# Reading an antibody interface with a WYL domain

The target is a WYL domain-containing protein from an unclassified Paenibacillus, possibly a single domain of it.

Target sequence: MNKYIGRVVEIIYLDRLGKVTQRKIEVRAIKGRVVRAYCLQQRAPRVFVIDRILAVAPIHFKAAAYR

Starting antibody Fv, heavy and light chains: VH: EVQLQESGPGLVKPSQSLSLTCTVTGYSITSGNVWNWLRQLPGNKLEWMGYITSDGKTGYNPSLKRRISITRDTSKNQFFLQLNSVTTEDTATYYCARLYYDGNGYIDYWGQGTSVTVSS VL: DIQMTQTTSSLSASLGDRVTISCRASQDVAILVNWYQQKPDGTVKLLIYYAEDLQSGVPSRFSGSGSGTDYSLTISNLDQDDIATYFCQQSYTDPLTFGGGTKLEIK

Backbone model:
């Protein structure tokens, strides 16, 4: 996950309630076992547990997001 | 502002059912988030009991699973707790609460709490 | 189930003091620890979520820290309004579980 900091990725996430969702997120930071991100669909900050991220794929490169 | 208010009888006899209502104002229970029941047992013991989601799915604490039911009436913006076969060990202050759901969650609004005594 | 332990059940301090309340999880909870304040009248409000994030409307003299199994809540510049019981709670997995509480009194 560290290699995606500042990038927009698509994740498949297993949430605490057992629901599997697809999310488009801008990765902002990695702290321990969590990803702090901005969720593009919900337009809000989110926290994701790394162990519950089932899949990751880059979808767009946003060079301005690295500033 | 989101507000939650518990209501229901304060005294229930053993072996009967406890029924409580949570009335929510300022936010629709179908618009998102997770709607919870909790209780505080003697000795400051907070126990999560279960939830109903904004789309009507439920989840229960395994310690209560055979006795608990959580339902809702979306037209009144209310959700309900039923706890069957109560004993004196179910004497507690009961809270309804909203869990802000972002994939994990934290409880951002609590009801005032309502005291329920189970006694003969 | 994940057990949350607050070994200090009560704490007495003076106005203006700084106090730290500890909370330990029985396993790693990935910073998914929330802190609540219960006033003497039974009302409860959220202070800190996800170990360190301050809830809107909560004074900045409240702060949280921790990772893995060890978490703490710090209250600086104690005020009369801080007389309450403080609970940690994990959101890592169901069932959600709470610490036993730490009662703060101002002498």
């Amino acid at each position: 996950m560290n290699k995606y900091i500042g990038r927009v990725v698509e994740i498949i996430y297993l949430d605490r309630l057992g629901k599997v969702t697809q999310r488009k997120i801008e990765v902002r930071a990695i702290k321990g076992r969590v990803v702090r991100a901005y969720c593009l669909q919900q337009r809000a900050p989110r926290v994701f547990v790394i162990d519950r991220i089932l899949a990751v794929a880059p979808i767009h490169f946003k060079a301005a997001a690295y500033r | 502002e989101v507000q939650l208010q518990e209501s229901g009888p304060g005294l229930v006899k053993p072996s009967q059912s406890l029924s409580l209502t949570c009335t929510v104002t300022g936010y629709s229970i179908t618009s998102g988030n997770v709607w919870n029941w909790l209780r505080q047992l003697p000795g400051n013991k907070l126990e999560w009991m279960g939830y109903i989601t904004s789309d009507g799915k439920t989840g229960y604490n395994p310690s209560l699973k055979r006795r608990i039911s959580i339902t809702r009436d979306t037209s009144k913006n209310q959700f309900f707790l039923q706890l069957n076969s109560v004993t004196t060990e179910d004497t507690a202050t009961y809270y309804c609460a909203r869990l802000y759901y972002d994939g994990n969650g934290y409880i951002d609004y609590w009801g005032q709490g309502t005291s329920v005594t189970v006694s003969s | 189930d994940i057990q949350m332990t607050q070994t200090t059940s009560s704490l007495s301090a003076s106005l203006g003091d700084r106090v730290t309340i500890s909370c330990r999880a029985s396993q790693d909870v990935a910073i998914l620890v929330n802190w609540y304040q219960q006033k003497p009248d039974g009302t409860v409000k959220l202070l800190i979520y996800y170990a360190e994030d301050l809830q809107s409307g909560v004074p900045s003299r409240f702060s949280g820290s921790g990772s893995g199994t060890d978490y703490s809540l710090t209250i600086s510049n104690l005020d009369q309004d801080d007389i309450a019981t403080y609970f940690c709670q994990q959101s890592y997995t169901d069932p959600l579980t709470f610490g036993g509480g730490t009662k703060l009194e101002i002498k």

The site is rich in arginine. At the start, the heavy chain meets the target's Asp15, Arg16 and Leu17 loop region and its Arg46, mainly through CDR-H3. The light chain covers strand residues Val34, Val47 and Val49 and reaches Arg16, Lys31, Arg33, Arg36 and helical Arg52.

All structures and binding effects here are computed, and none has been measured. Each variant is compared with the reference, the best design so far. Numbering is sequential along each chain; antibody residues are marked heavy or light, and all others are the target's.

## Variant 1

What happens when light D53N removes a charge from CDR-L2?

Prediction: affinity decreases. Light Asp53 forms a salt bridge with Arg36, whereas the similarly sized but neutral asparagine makes no lasting contact. The charge probably matters in this setting.

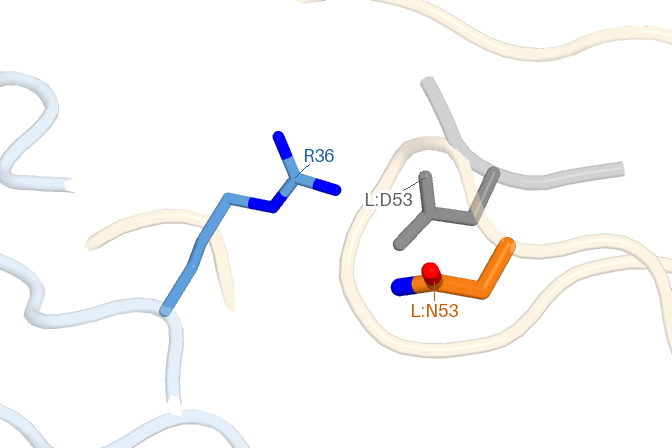
Light D53N beside Arg36, with the old side chain gray, the new one orange and target residues blue. Dashes in these pictures mark polar contacts in a single prediction; the text goes by what most predictions agree on, which may be fewer bonds.

## Variant 2

How does heavy N104Y in CDR-H3 combine with light Y92K in CDR-L3?

Prediction: the pair is tolerated, with little change. Heavy Asn104 hydrogen-bonds to Arg16 and the Val47 backbone; tyrosine instead bonds to Tyr13 and lies against Arg16, Val47 and Val49. Light Tyr92 engages Arg33, Val49 and Arg52, while lysine only grazes Arg16. Gains and losses may cancel.

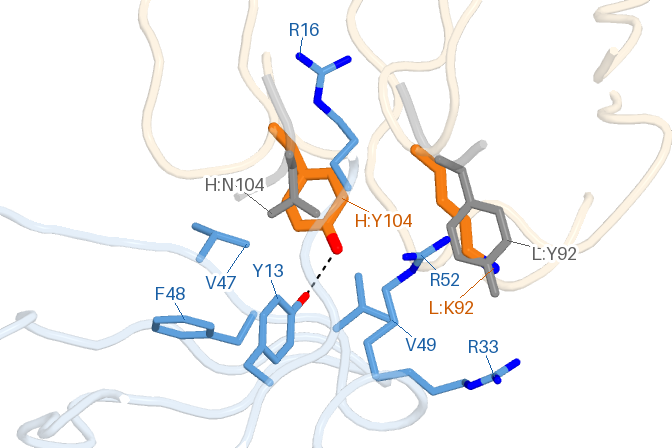
Heavy N104Y and light Y92K with Tyr13, Arg16, Arg33, Val47, Val49 and Arg52.

## Variant 3

What follows from light D53I together with light Y92H?

Prediction: affinity falls. No reliable binding pose emerges, so contacts cannot explain the result. Isoleucine cannot keep the Arg36 salt bridge, and histidine offers a smaller ring, but either could be responsible.

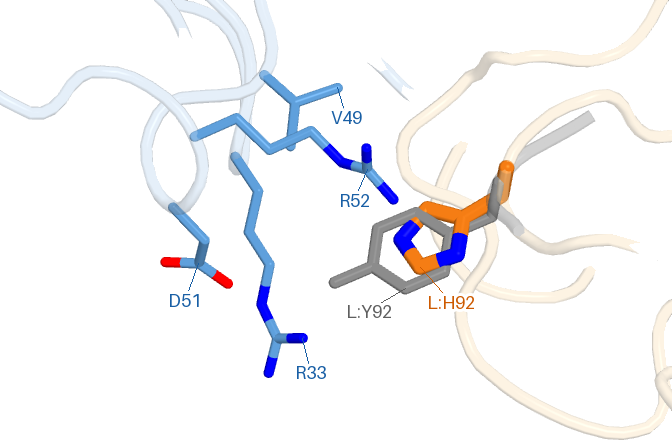
Light Y92H with Arg33, Val49 and Arg52.

## Variant 4

What does an acid do in CDR-H3, through heavy N104E?

Prediction: affinity increases. In place of asparagine's bonds to Arg16 and Val47, glutamate rests against Tyr13, hydrogen-bonds to it and forms a salt bridge with Arg52. Pairing with that positive charge plausibly explains the gain. This becomes the reference.

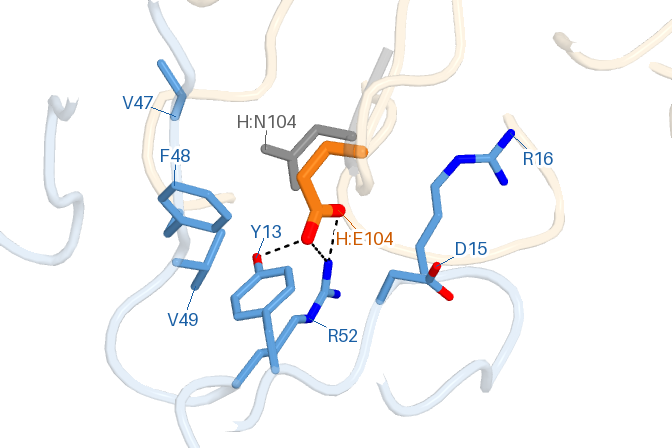
Heavy N104E with Tyr13, Arg16, Val47 and Arg52.

## Variant 5

How does the shorter acid of heavy E104D fare alongside light D53N?

Prediction: the combination is damaging. Heavy Asp104 keeps the Tyr13 hydrogen bond and Arg52 bridge, adding bonds to Arg16 and a bridge to Arg46. Light Asn53 gives up Arg36 and only brushes Pro45. Given variant 1, that loss is the likelier cause.

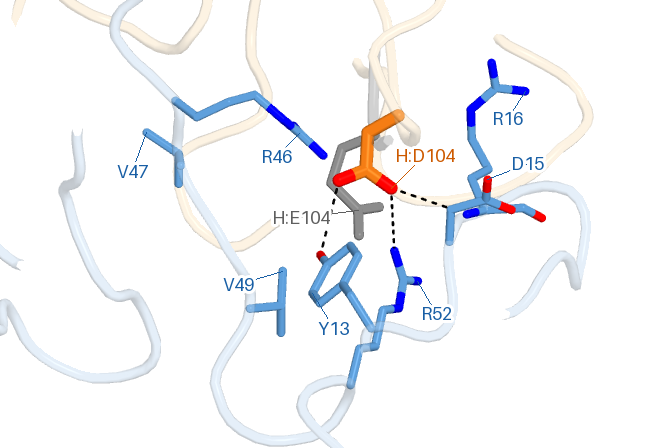
Heavy E104D with Tyr13, Arg16, Arg46 and Arg52.

## Variant 6

What comes of light I31D in CDR-L1 with light Y50H in CDR-L2?

Prediction: affinity increases greatly. Light Asp31 preserves isoleucine's packing on Val34 and adds a salt bridge to Arg36. Light His50 stays against Val47, as tyrosine does, and gains a backbone hydrogen bond with Arg36. Engaging this arginine more fully may be the benefit, though neither replacement is tested alone. Both join heavy Glu104 in the reference.

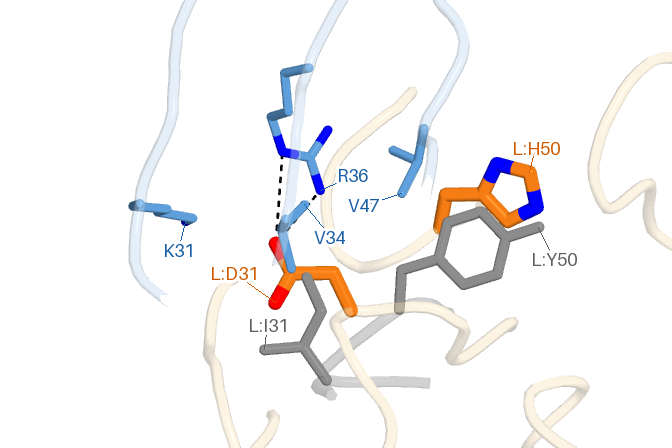
Light I31D and Y50H with Val34, Arg36 and Val47.

## Variant 7

What is the effect of heavy Y51K in CDR-H2?

Prediction: affinity is essentially unchanged. Tyrosine's packing on Leu17 disappears, and lysine puts a positive charge near Arg16. However, heavy Val34 and Thr53 now touch Leu17, which may compensate. The reference stands.

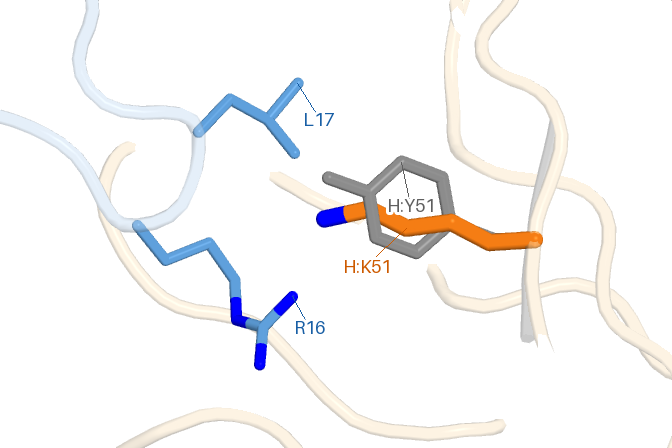
Heavy Y51K with Arg16 and Leu17.

## Variant 8

How do light E52D in CDR-L2 and light D94K in CDR-L3 act together?

Prediction: they are strongly damaging. Light Asp52 still bridges to Arg36 but lacks glutamate's packing against it. Reversing the charge at light 94 removes a salt bridge with Arg16 and leaves only a glancing touch on Leu17. Both losses may contribute.

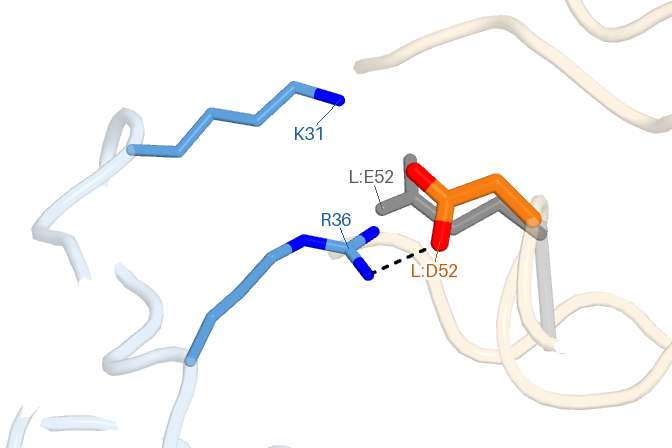
Light E52D with Lys31 and Arg36.

## Variant 9

What if heavy E104D accompanies light Y92F?

Prediction: affinity holds about level. Heavy Asp104 retains the Tyr13 hydrogen bond and Arg52 bridge. Light Phe92, lacking a hydroxyl, loses the hydrogen bond to Arg33 but still packs against Arg33, Val49 and Arg52. The hydroxyl seems dispensable in this combination, which is not carried forward.

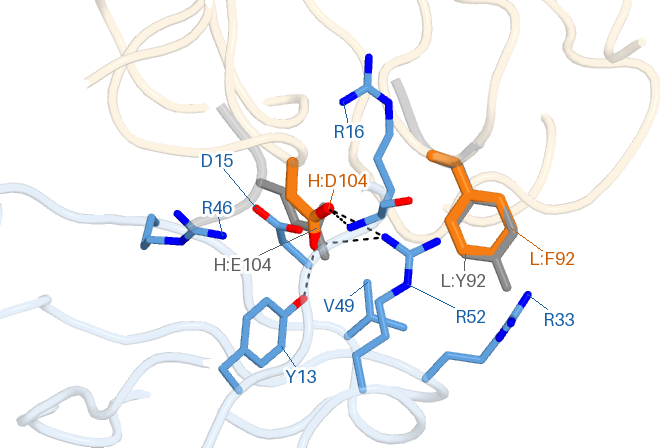
Heavy E104D and light Y92F with Tyr13, Arg33, Val49 and Arg52.

## Variant 10

Where does light D28S in CDR-L1 lead when paired with light E52D?

Prediction: affinity drops sharply. Serine loses aspartate's salt bridge to Arg33, and light Tyr92 also lets go of that arginine. Light Asp52 again bridges to Arg36 without packing on it. E52D is common to this drop and that of variant 8, suggesting that length matters, but it is never isolated.

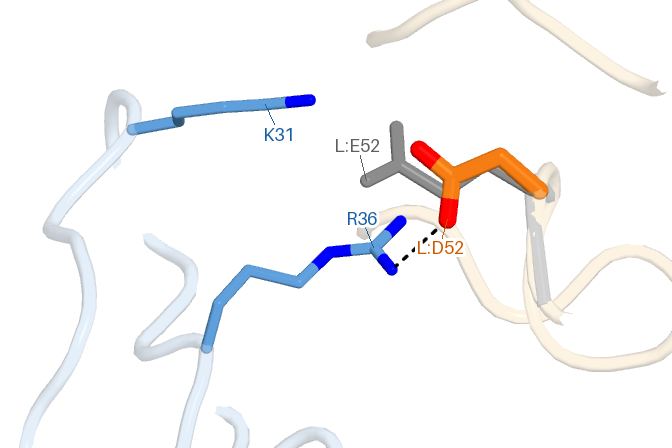
Light E52D beside Lys31 and Arg36.

## Variant 11

How does a small branched side chain, from heavy Y51V, compare with tyrosine?

Prediction: affinity decreases greatly. Valine makes no stable target contact, so this position's packing on Leu17 is lost. Unlike in the lysine variant, no neighbours step in, which suggests that covering Leu17 matters more than having a ring.

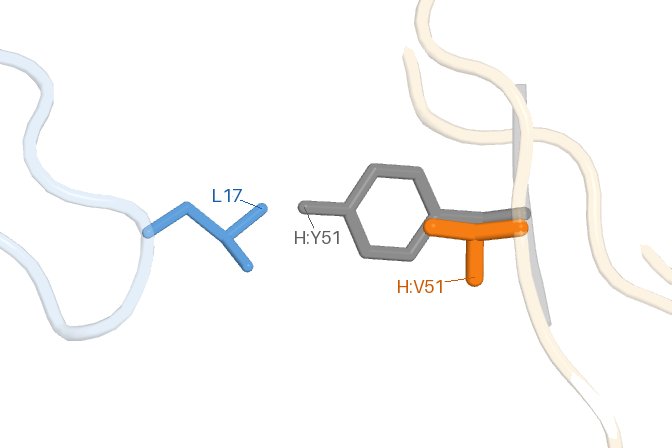
Heavy Y51V beside Leu17.

## Variant 12

What results from the conservative pair heavy Y101F, in CDR-H3, and light D53E?

Prediction: the pair is expected to reduce affinity. Heavy Phe101 still packs on Asp15 and Leu17 and trades Lys19 for Arg16, but cannot hydrogen-bond to Asp15. Light Glu53 keeps aspartate's contacts with Arg36 and Pro45. The missing hydroxyl or the longer acid could be the cost.

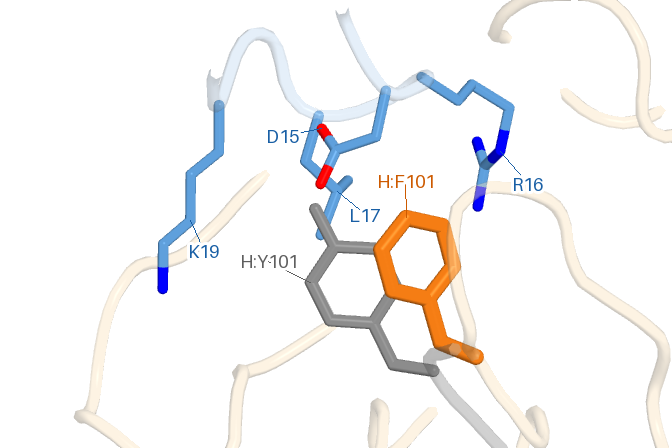
Heavy Y101F with Asp15, Arg16, Leu17 and Lys19.

## Variant 13

What happens with light Y49A in the framework and light L96R in CDR-L3?

Prediction: the variant is severely damaging. Alanine gives up tyrosine's faint contact with Pro45. Where leucine only skims Arg16, arginine presses a like charge against it. Repulsion is a plausible cause, although removing a large framework side chain may also unsettle the loops.

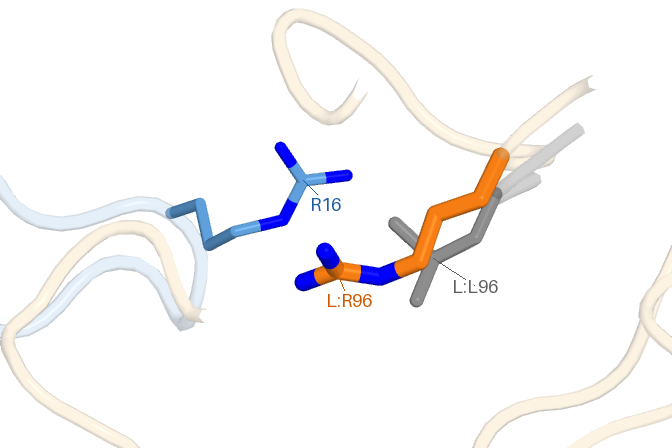
Light L96R beside Arg16.

## Variant 14

How does the neutral amide of light D28Q serve opposite Arg33?

Prediction: affinity declines. Aspartate's salt bridge gives way to a marginal contact with Arg33. Together with the serine variant, this suggests that light 28 needs its negative charge.

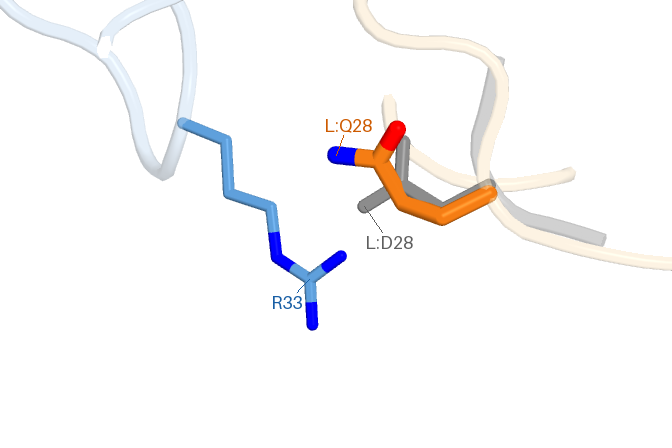
Light D28Q beside Arg33.

## Variant 15

What do the larger side chains of heavy L99Y, in CDR-H3, and light D31E bring?

Prediction: affinity is lower. Heavy Tyr99 packs on and hydrogen-bonds to Arg16, which leucine hardly reaches. Light Glu31 keeps the Val34 and Arg36 contacts and adds a bridge to Lys31. These apparent gains do not explain the outcome.

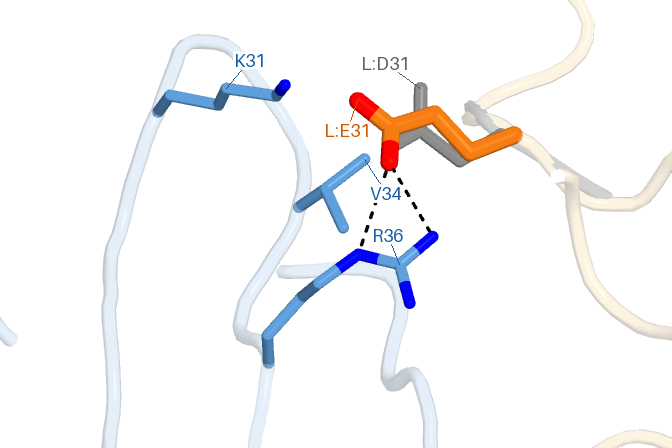
Light D31E with Lys31, Val34 and Arg36.

## Variant 16

How do heavy E104D and light D53N behave in a reference carrying light Asp31 and His50?

Prediction: the pair is advantageous. Heavy Asp104 keeps the Tyr13 hydrogen bond and Arg52 bridge, while light Asn53 loses its Arg36 bridge but stays against Pro45. CDR-H3 contacts shift, with heavy Tyr100 exchanging Arg46 for Gln42 and heavy Tyr101 leaving Asp15.

The same pair is predicted to be damaging in variant 5. Light Asp31 now joins light Glu52 in pairing with Arg36, perhaps making another acid unnecessary. Both replacements are kept, and neither can be credited alone.

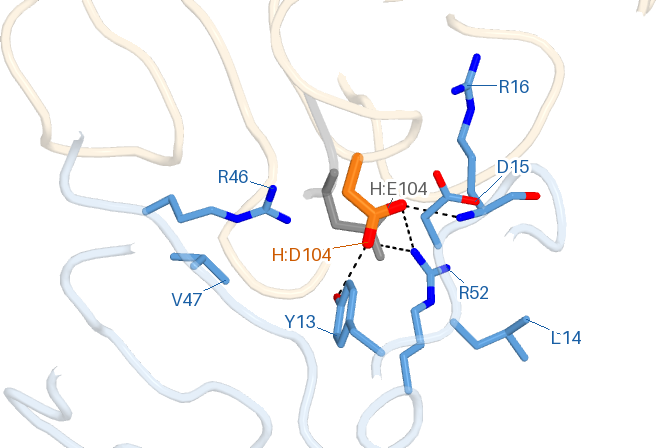
Heavy E104D with Tyr13, Asp15, Arg16 and Arg52.

## The resulting design

Variant 16 is the best overall. Relative to the start it carries heavy N104D and light I31D, Y50H and D53N, with a confidently modelled interface and much higher predicted affinity.

Final sequences: VH: EVQLQESGPGLVKPSQSLSLTCTVTGYSITSGNVWNWLRQLPGNKLEWMGYITSDGKTGYNPSLKRRISITRDTSKNQFFLQLNSVTTEDTATYYCARLYYDGDGYIDYWGQGTSVTVSS VL: DIQMTQTTSSLSASLGDRVTISCRASQDVADLVNWYQQKPDGTVKLLIYHAENLQSGVPSRFSGSGSGTDYSLTISNLDQDDIATYFCQQSYTDPLTFGGGTKLEIK

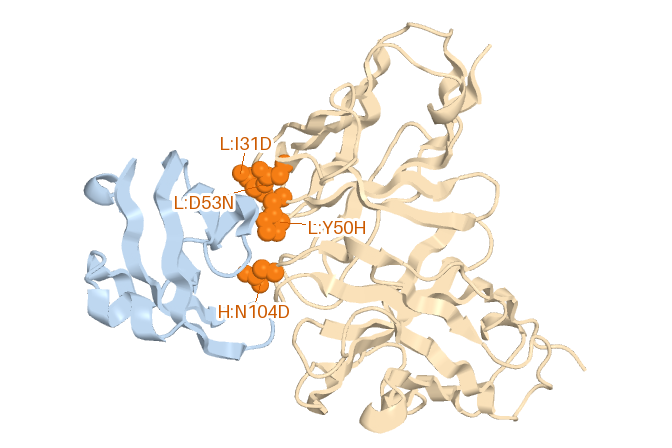
The final complex, with the target pale blue, the antibody pale orange and side chains that differ from the start as orange spheres.

## What this target wants

The predictions favor acids placed against the target's arginines: aspartate or glutamate at heavy 104 for Arg52, and aspartate at light 28 for Arg33. Around Arg36 they favor light Asp31 with His50, and retaining light Glu52. Light Asp94, opposite Arg16, also appears worth keeping. Neutral asparagine at light 53 is favored only in the company of light Asp31, light His50 and heavy Asp104.

Packing supports these charges in the models. Leu17 needs cover, which heavy Tyr51 supplies, and an aromatic ring at light 92 suits Val49 and Arg52, although its loss can apparently be offset.

The predictions argue against valine at heavy 51, neutralizing light 28, and combinations that shorten light 52 or put a positive charge at light 94 or 96. Extra contacts do not guarantee higher predicted affinity, and a replacement's value can depend on its neighbours.